The target was a phosphonate transporter from Pseudomonadota, possibly just one domain of it.

Target sequence: MSDVERDALPFGIVGFPADTTVQVYNATEARLSGLDRASVMGVPFFEAVAQCMNNFMVAQRFEEEPEIDDIVPYVLTLRMRPTKVRLRLLASPETARRYVLIER

Starting antibody Fv (heavy chain H: and light chain L:, each numbered sequentially): VH: EVQLQQSGAELVKPGASVKLSCKASGYKFEYALMYWVKQRPGQGPEWIGEIFPYNGNTKFNEKFKSKATLTVDKSSSTAYIQLSSLTSEDSAVYYCSSNFFYNQNPGEGLYWGQGTTLTVSS VL: DVVMTQTPKFLLVSAGDRVTITCKASQSIDKNLAWYQQKPGQSPKLLIYYASDRYTGVPDRFTGSGYGTDFTFTISAVQAEDLAVYFCQQLYSSPYTFGGGTKLEIK

Computed backbone of the complex, before any changes:
């Protein structure tokens, strides 16, 4: 899926390889989070950007499970703005890039 | 313990520039958004803008874009706001505030400095 | 810019009274609204976020409600220590604008 196609989707997309540095941050997530794509690209996702997901429920699953397709109800907070979301965690041993999809 | 320690009060003349500081301790400075707020007496606060210390990226309230410059010094965990071409309208208390992006506990993680009073007077 | 209109500007009440403060947004902000308390000489203190959720350590007498454009902040039984200015902030879109404030005084 191209960047143009990802940017057209109604939900947020974050993509990163094993080292978690952000490679994909679609326009929908940038708009809804209020974080510019330029601010987050190349930044360690769980350590620096999304500390609320740096736990056993999300980040550790990507380290321990070679294959993931699961939906996790979650609360994201940005600028004291908690938002109930559904996170879809995607990982496959056949691809280097993993994904967190954020549906609000 | 997280602390945001702001620099002391400033008395400056119209037309000058001033640089106010906000020193952070107790958290990873480069990983939390730092924003600035202006508050004049008897008025509601105004959001000036923000900076992400990790890469220096900024976003501004358009009203302040030509007035304020935001910078950081990661080695000293200090954020700065520079205000240029000062007028009496710039007299206010200026606050720094820090919050993580996607915070783990929405009922926690918001921190404020004590404020710096700027007085612009001839 | 989203304009936040806060009413009333002033309240003089007795201890134990119920206080209601309103913020109206110029466009829908969903539930992206915070309420602050600022006591004299202090920095703002967050009381309520996401329109209705209390921040850590905030007493139960402080509540918030609302969705869209109309938001209400309530103190169920005012105490002497609640003397402060209260204001809202929308956190929906930049610039993240504040209401004009409500000064609460207690007889």
């Amino acid at each position: 899926m191209s960047d143009v196609e990802r940017d057209a989707l109604p939900f947020g997309i974050v993509g990163f390889p094993a080292d978690t540095t952000v490679q994909v941050y679609n326009a929908t997530e940038a708009r809804l989070s209020g974080l510019d794509r330029a601010s987050v690209m190349g930044v360690p996702f769980f350590e620096a950007v999304a500390q609320c997901m740096n736990n056993f429920m999300v980040a550790q699953r990507f380290e321990e499970e070679p294959e993931i397709d699961d939906i996790v109800p979650y609360v994201l907070t940005l600028r004291m703005r908690p938002t109930k979301v559904r996170l879809r965690l995607l990982a496959s041993p056949e691809t280097a890039r993993r994904y967190v999809l954020i549906e609000r | 313990e997280v602390q945001l320690q702001q620099s002391g009060a400033e008395l400056v003349k119209p037309g000058a520039s001033v640089k106010l500081s906000c020193k952070a301790s107790g958290y990873k400075f480069e990983y939390a958004l730092m924003y600035w707020v202006k508050q004049r007496p008897g008025q509601g606060p105004e959001w000036i803008g923000e900076i992400f210390p990790y890469n220096g990226n900024t976003k501004f309230n358009e009203k302040f874009k030509s007035k304020a410059t935001l910078t950081v010094d990661k080695s000293s965990s200090t954020a700065y706001i520079q205000l240029s071409s000062l007028t009496s309208e710039d007299s206010a208390v200026y606050y720094c505030s820090s919050n993580f992006f996607y915070n783990q506990n929405p009922g926690e993680g918001l921190y404020w400095g004590q404020g710096t009073t700027l007085t612009v007077s001839s | 810019d989203v304009v936040m209109t806060q009413t009333p500007k002033f309240l003089l009440v007795s201890a134990g009274d119920r206080v209601t403060i309103t913020c109206k947004a110029s466009q829908s902000i969903d539930k992206n609204l915070a309420w602050y308390q600022q006591k004299p000489g202090q920095s703002p203190k967050l009381l309520i976020y996401y329109a209705s959720d209390r921040y850590t350590g905030v007493p139960d007498r402080f509540t918030g409600s609302g969705y869209g454009t109309d938001f209400t902040f309530t103190i169920s039984a005012v105490q002497a220590e609640d003397l402060a200015v209260y204001f809202c902030q929308q956190l929906y879109s930049s610039p993240y604008t504040f209401g004009g404030g409500t000064k609460l005084e207690i007889k």

All structures and binding effects here were predicted from modelled interfaces, not measured.

Relative to the starting sequence, L:p.Tyr49Ile left the predicted interaction about as strong. The framework tyrosine had rested against target Met80 and Pro82, while isoleucine reached only Met80. That Pro82 contact appeared dispensable, but the parent sequence was retained.

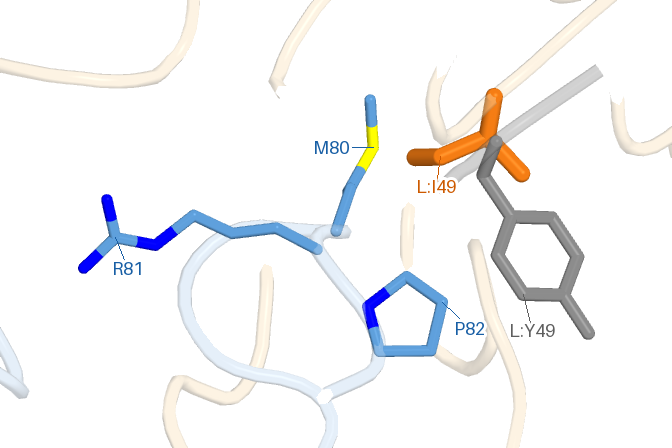
L:p.Tyr49Ile near target Met80, Arg81 and Pro82, with the old side chain gray, the new one orange and target residues blue. Here and below, any dashes link polar atoms that lie close in one sampled model; the text follows the consensus of the predictions, so the two can differ.

With H:p.Phe101Tyr + H:p.Asn103Gln + L:p.Tyr92Ser, the modelled complex strengthened. In CDR-H3, Tyr101 kept the contacts with target Leu35 and Val49 and added Val40. The longer Gln103 preserved a backbone hydrogen bond to target Thr77 and also packed against it. L:Ser92, like the tyrosine before it, only grazed target Arg81. Closer CDR-H3 packing may have helped, though no replacement was isolated. This became the parent sequence.

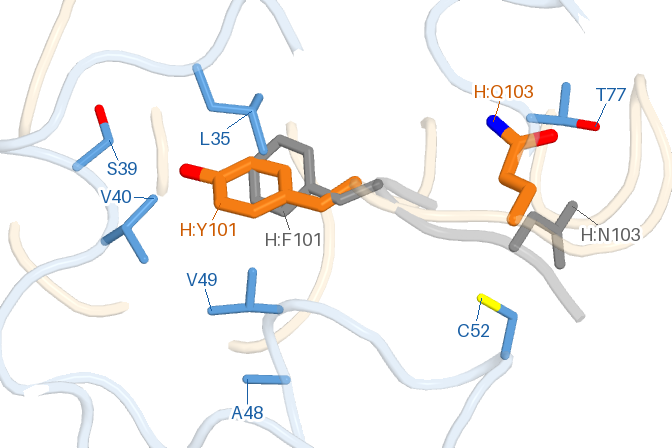
H:p.Phe101Tyr + H:p.Asn103Gln with target Leu35, Val40, Val49 and Thr77.

For H:p.Tyr101Asn + L:p.Tyr50Phe + L:p.Tyr96Thr, predicted binding was far below that of the parent sequence, and no reliable pose emerged. H:Tyr101 had covered a hydrophobic patch on the target, L:Tyr50 had lain against target Arg81 and Pro82, and L:Tyr96 had hydrogen-bonded to target Arg79. Small polar residues at H:101 and L:96 probably could not fill the space left by the rings.

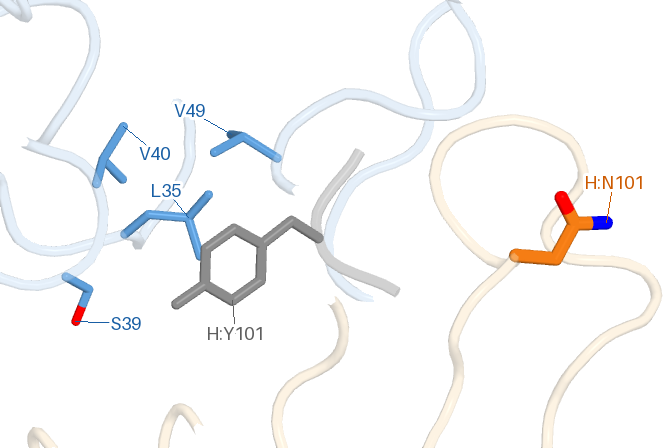
H:p.Tyr101Asn laid onto the earlier pose, near target Leu35, Val40 and Val49.

Next came H:p.Leu33Trp, which left predicted binding essentially unaffected. The CDR-H1 leucine had scarcely reached target Leu35 and Arg79, whereas the larger indole packed against both and against Ser39. However, H:Lys59 lost its salt bridge to target Asp36, so gains and losses may have cancelled. The parent sequence stayed.

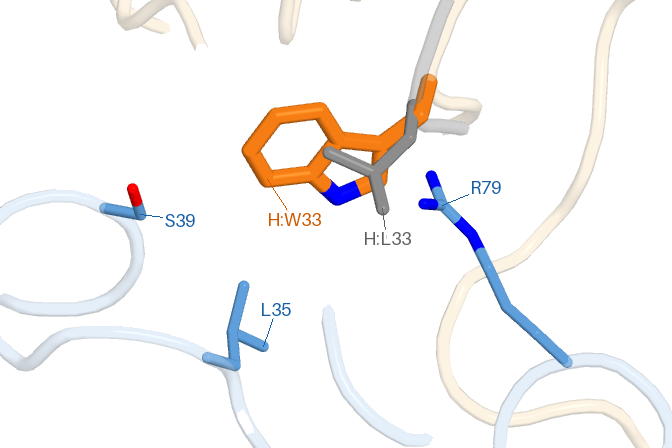
H:p.Leu33Trp with target Leu35, Ser39 and Arg79.

The model suggested that H:p.Glu50Asn + H:p.Tyr54His + L:p.Tyr50Ile severely hindered recognition, and it could not place the binder confidently. The replacements removed the charge paired with target Arg79, shrank the ring over target Val43 and Pro44, and took away the ring beside target Arg81 and Pro82. Which loss mattered most was unresolved.

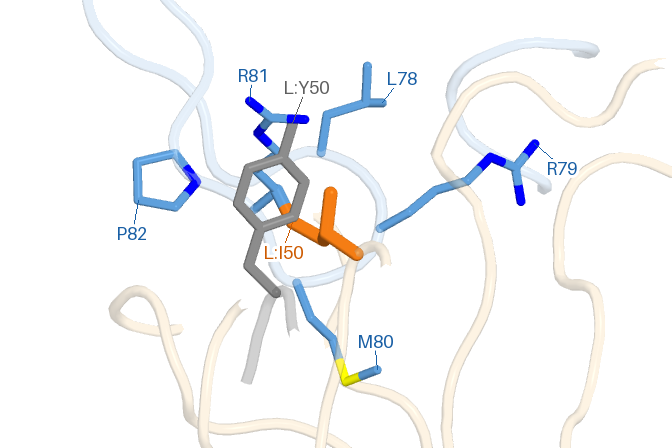
L:p.Tyr50Ile beside target Met80, Arg81 and Pro82.

Relative to the parent sequence, H:p.Leu33Trp + H:p.Asn57Tyr made the predicted interaction stronger. In CDR-H2, Asn57 had touched target Ala38 and hydrogen-bonded to Ser39. Tyrosine packed against both and reached target Asp36, adding packing and a hydrogen bond there. H:Trp33 lay against target Leu35 and Ser39. Since tryptophan alone had been neutral, the gain probably came from H:Tyr57, by itself or in partnership with it. Both were carried forward.

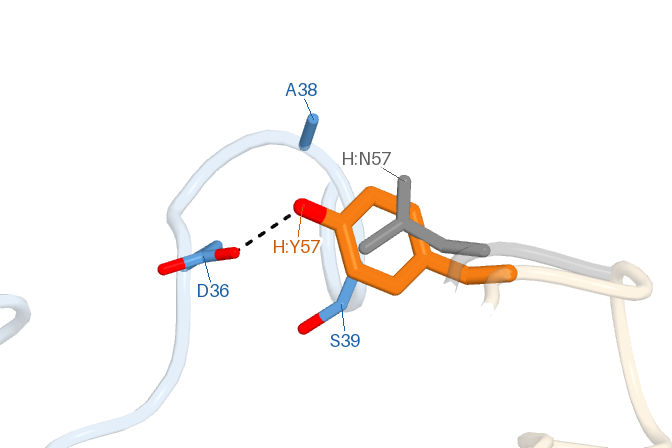
H:p.Asn57Tyr with target Asp36, Ala38 and Ser39.

With H:p.Glu50Leu + H:p.Tyr54Trp, the modelled complex held about as well as before. Leucine gave up the salt bridge to target Arg79 and found no steady partner, while tryptophan kept target Val43 and Pro44 and added Ala48. H:Tyr101 also gained a hydrogen bond to that arginine. The salt bridge thus seemed expendable, at least alongside these possible compensations. Neither replacement was kept.

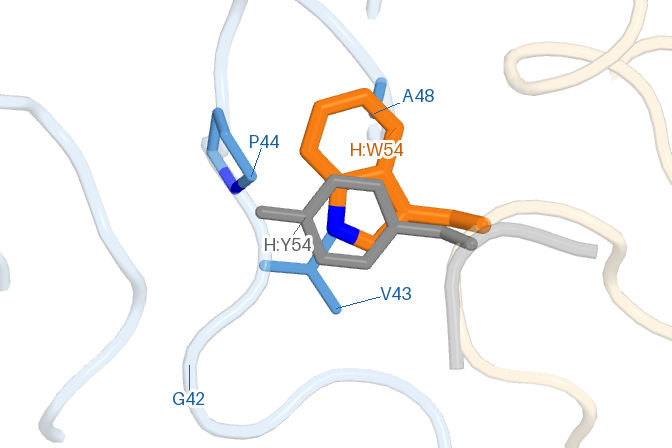
H:p.Tyr54Trp with target Val43, Pro44 and Ala48.

For H:p.Tyr57Asn + H:p.Leu110Val + L:p.Tyr50Phe, predicted binding was sharply down. H:Asn57 bonded to the backbone of target Ala38 but did not engage Asp36, which also lost its salt bridge with H:Lys59. H:Val110 packed against target Met80 more than leucine had, and L:Phe50 kept the tyrosine's packing. Losing the hold on the aspartate was therefore the likeliest cause.

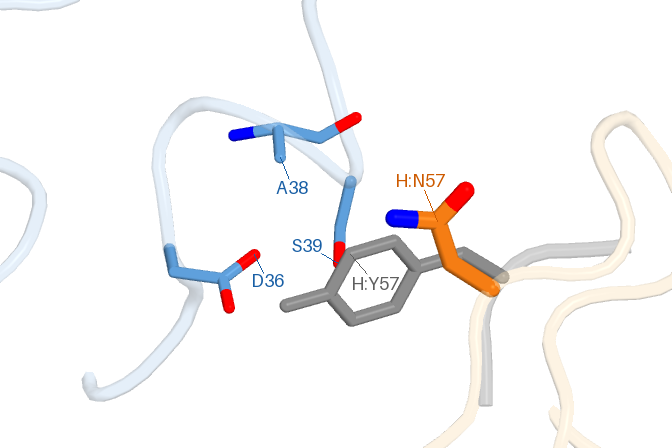
H:p.Tyr57Asn with target Asp36, Ala38 and Ser39.

Next came H:p.Tyr57Arg + H:p.Tyr102Thr, which greatly diminished predicted binding. Despite its complementary charge, H:Arg57 did not pair with target Asp36 and settled on Ala38 and Ser39. H:Tyr102 had sat among hydrophobic target residues, including Leu35, Val49, Met53 and Leu76, and hydrogen-bonded to Tyr25 and Glu29. Threonine merely brushed target Cys52 and Thr77. Either change could have been responsible.

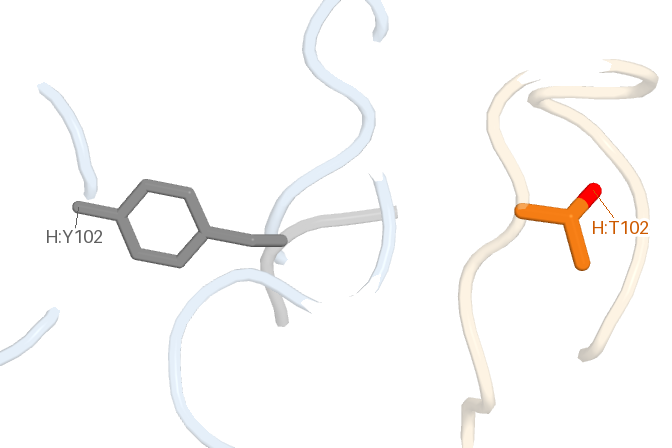
H:p.Tyr102Thr, with the old binder laid onto the new pose and no target residue close enough to draw.

The model suggested that H:p.Tyr102Ser enhanced recognition. Serine surrendered the tyrosine's contacts and made no lasting ones, but the pose shifted. H:Tyr101 now lay against target Gln51, Cys52 and Thr77, and H:Asn99 met target Met80. The local contacts did not explain the gain, though a small residue may have let CDR-H3 settle differently. This also cast suspicion on H:Arg57 in the previous design, although threonine need not behave like serine. The serine design became the parent sequence.

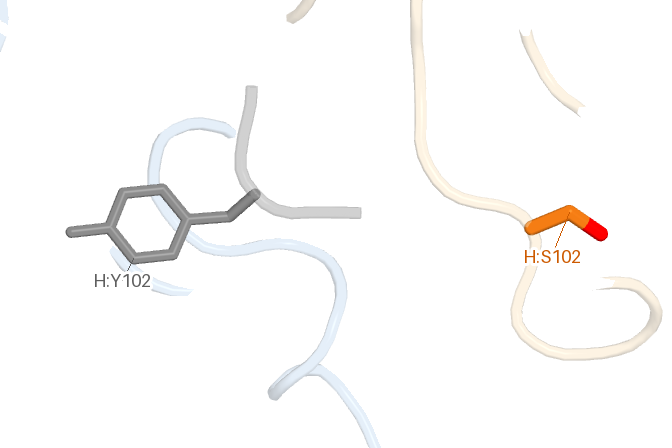
H:p.Tyr102Ser, with the old binder laid onto the new pose and no target residue within drawing range.

Relative to the parent sequence, H:p.Tyr54Leu + H:p.Tyr101Leu made the predicted interaction much weaker. H:Leu54 kept target Val43 but lost Pro44, and H:Leu101 kept target Cys52 and Thr77 but lost Gln51. The pose moved, and H:Gln103 lost hydrogen bonds to target Gln51 and Asn55. Hydrophobicity alone apparently could not substitute for a broad ring at one or both sites.

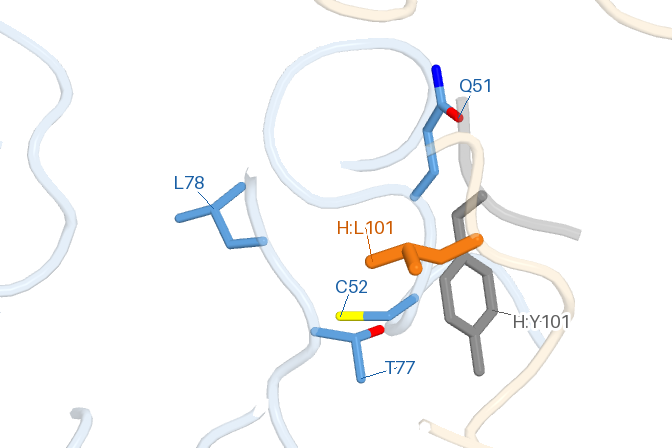
H:p.Tyr101Leu with target Gln51, Cys52 and Thr77.

With H:p.Trp33Asp + H:p.Tyr54Leu + H:p.Phe100Leu, the modelled complex weakened greatly and had no dependable pose. Aspartate put a charge where the indole had covered target Leu35 and Ser39, which was probably costly, and the ring over target Val43 and Pro44 was again missing. H:Phe100 had only skimmed target Gln51, making it a less obvious suspect.

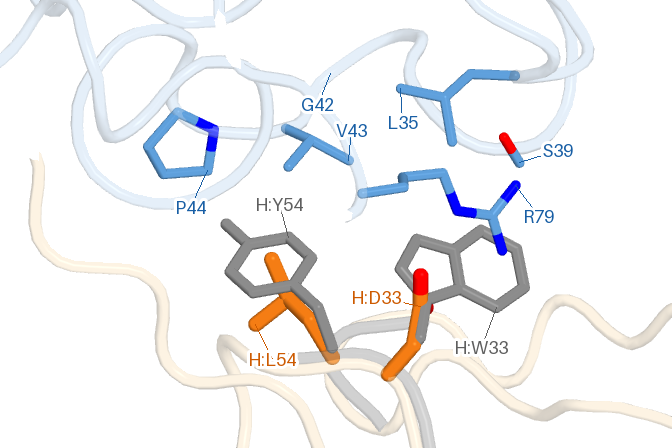
H:p.Trp33Asp + H:p.Tyr54Leu laid onto the earlier pose, near target Leu35, Ser39, Val43 and Pro44.

For H:p.Tyr101Gly + H:p.Gln103Pro, predicted binding was down. Glycine had no side chain to cover target Gln51, Cys52 and Thr77. Proline could not donate hydrogen bonds, and those that glutamine had made to target Asn55 and the backbone of Gln51 and Asn54 disappeared. Both new residues were left in only glancing contact, which plausibly explained the decline.

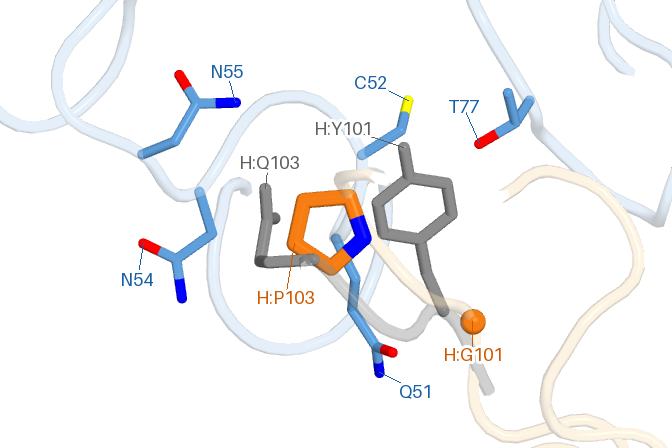
H:p.Tyr101Gly + H:p.Gln103Pro with target Gln51, Cys52, Asn54, Asn55 and Thr77.

Next came H:p.Tyr57Leu + L:p.Tyr96Lys, which severely diminished predicted binding and left the pose uncertain. Leucine lacked a hydroxyl for target Asp36. In CDR-L3, lysine replaced a hydrogen-bond partner of target Arg79 with a like charge, probably inviting repulsion. The two effects could not be separated.

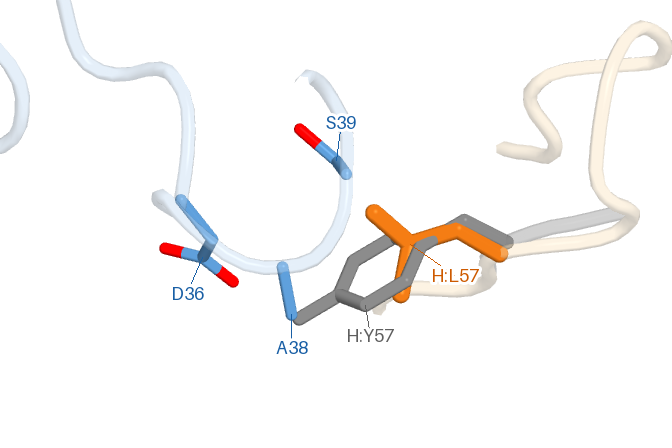
H:p.Tyr57Leu laid onto the earlier pose, near target Asp36, Ala38 and Ser39.

The model suggested that H:p.Tyr35Asp + H:p.Tyr101Met + L:p.Tyr50Ile strongly hindered recognition. H:Tyr35 had been marginally in touch with target Arg79, and aspartate formed no salt bridge in its place. H:Met101 abandoned target Gln51, Cys52 and Thr77 for Met80. In CDR-L2, Ile50 still touched target Pro82 but lost Arg81 and the hydrogen bond to the proline's backbone. Flexible or branched side chains seemed poor stand-ins for these tyrosines.

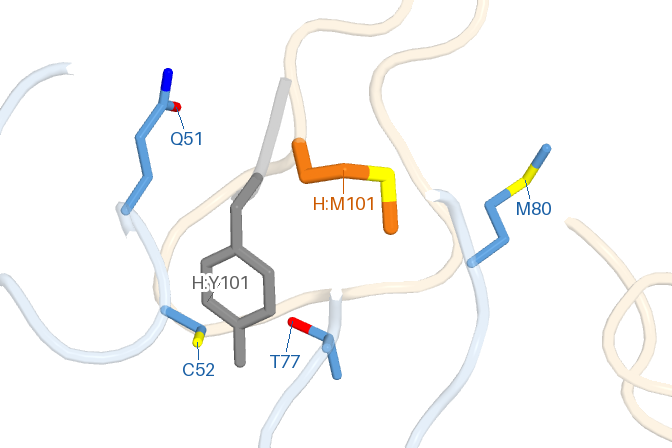
H:p.Tyr101Met with target Gln51, Cys52, Thr77 and Met80.

Relative to the parent sequence, H:p.Asn55Leu + L:p.Tyr50Ile made the predicted interaction far weaker, without a trustworthy pose. H:Asn55 had hydrogen-bonded to the backbone of target Ser39, and L:Tyr50 to that of target Pro82. Neither aliphatic side chain could do so, suggesting that at least one of these sites needed its original chemistry.

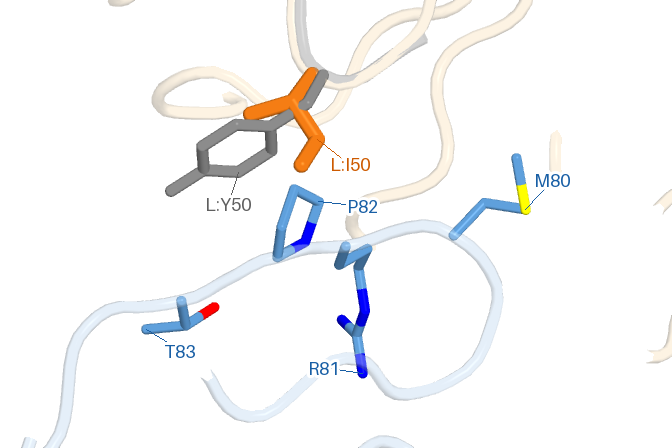
L:p.Tyr50Ile laid onto the earlier pose, near target Met80, Arg81, Pro82 and Thr83.

The best design overall carried H:p.Leu33Trp + H:p.Phe101Tyr + H:p.Asn57Tyr + H:p.Tyr102Ser + H:p.Asn103Gln + L:p.Tyr92Ser. Its interface was modelled confidently, and its predicted binding was far better than at the start.

Final sequence: VH: EVQLQQSGAELVKPGASVKLSCKASGYKFEYAWMYWVKQRPGQGPEWIGEIFPYNGYTKFNEKFKSKATLTVDKSSSTAYIQLSSLTSEDSAVYYCSSNFYSQQNPGEGLYWGQGTTLTVSS VL: DVVMTQTPKFLLVSAGDRVTITCKASQSIDKNLAWYQQKPGQSPKLLIYYASDRYTGVPDRFTGSGYGTDFTFTISAVQAEDLAVYFCQQLSSSPYTFGGGTKLEIK

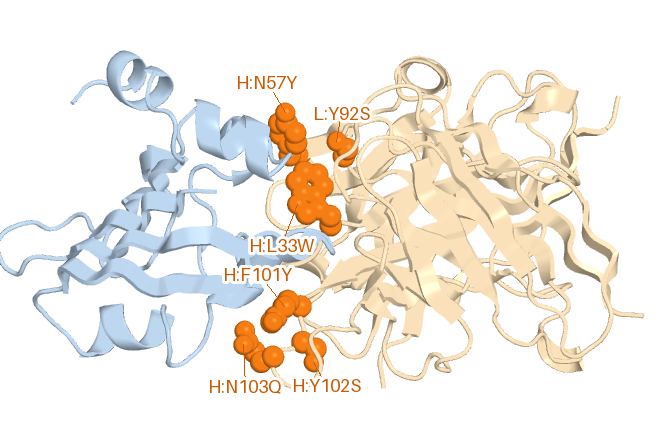
The final complex, with the target pale blue, the binder pale orange and side chains that differ from the start as orange spheres.

For this target, the predictions favored aromatic packing supported by well-placed hydrogen bonds. Around target Asp36 to Ser39, that meant H:Tyr57 with H:Trp33 and H:Asn55, plus H:Lys59 to pair with the aspartate. Target Val43 and Pro44 suited a large ring at H:54, either tyrosine or tryptophan. The patch around target Gln51, Cys52 and Thr77 suited H:Tyr101, followed by a small serine at H:102 and a hydrogen-bonding glutamine at H:103. Along target Arg79 to Pro82, the predictions favored keeping L:Tyr96 and L:Tyr50, while L:Tyr49 and the H:Glu50 salt bridge looked more negotiable.

The changes to avoid were non-aromatic residues at H:57 or H:101, smaller residues at H:54, aspartate at H:33, isoleucine at L:50 and a positive charge facing target Arg79. These warnings came from combined replacements, so they were less certain for any one position than the predicted gain from H:Ser102, which was tested alone.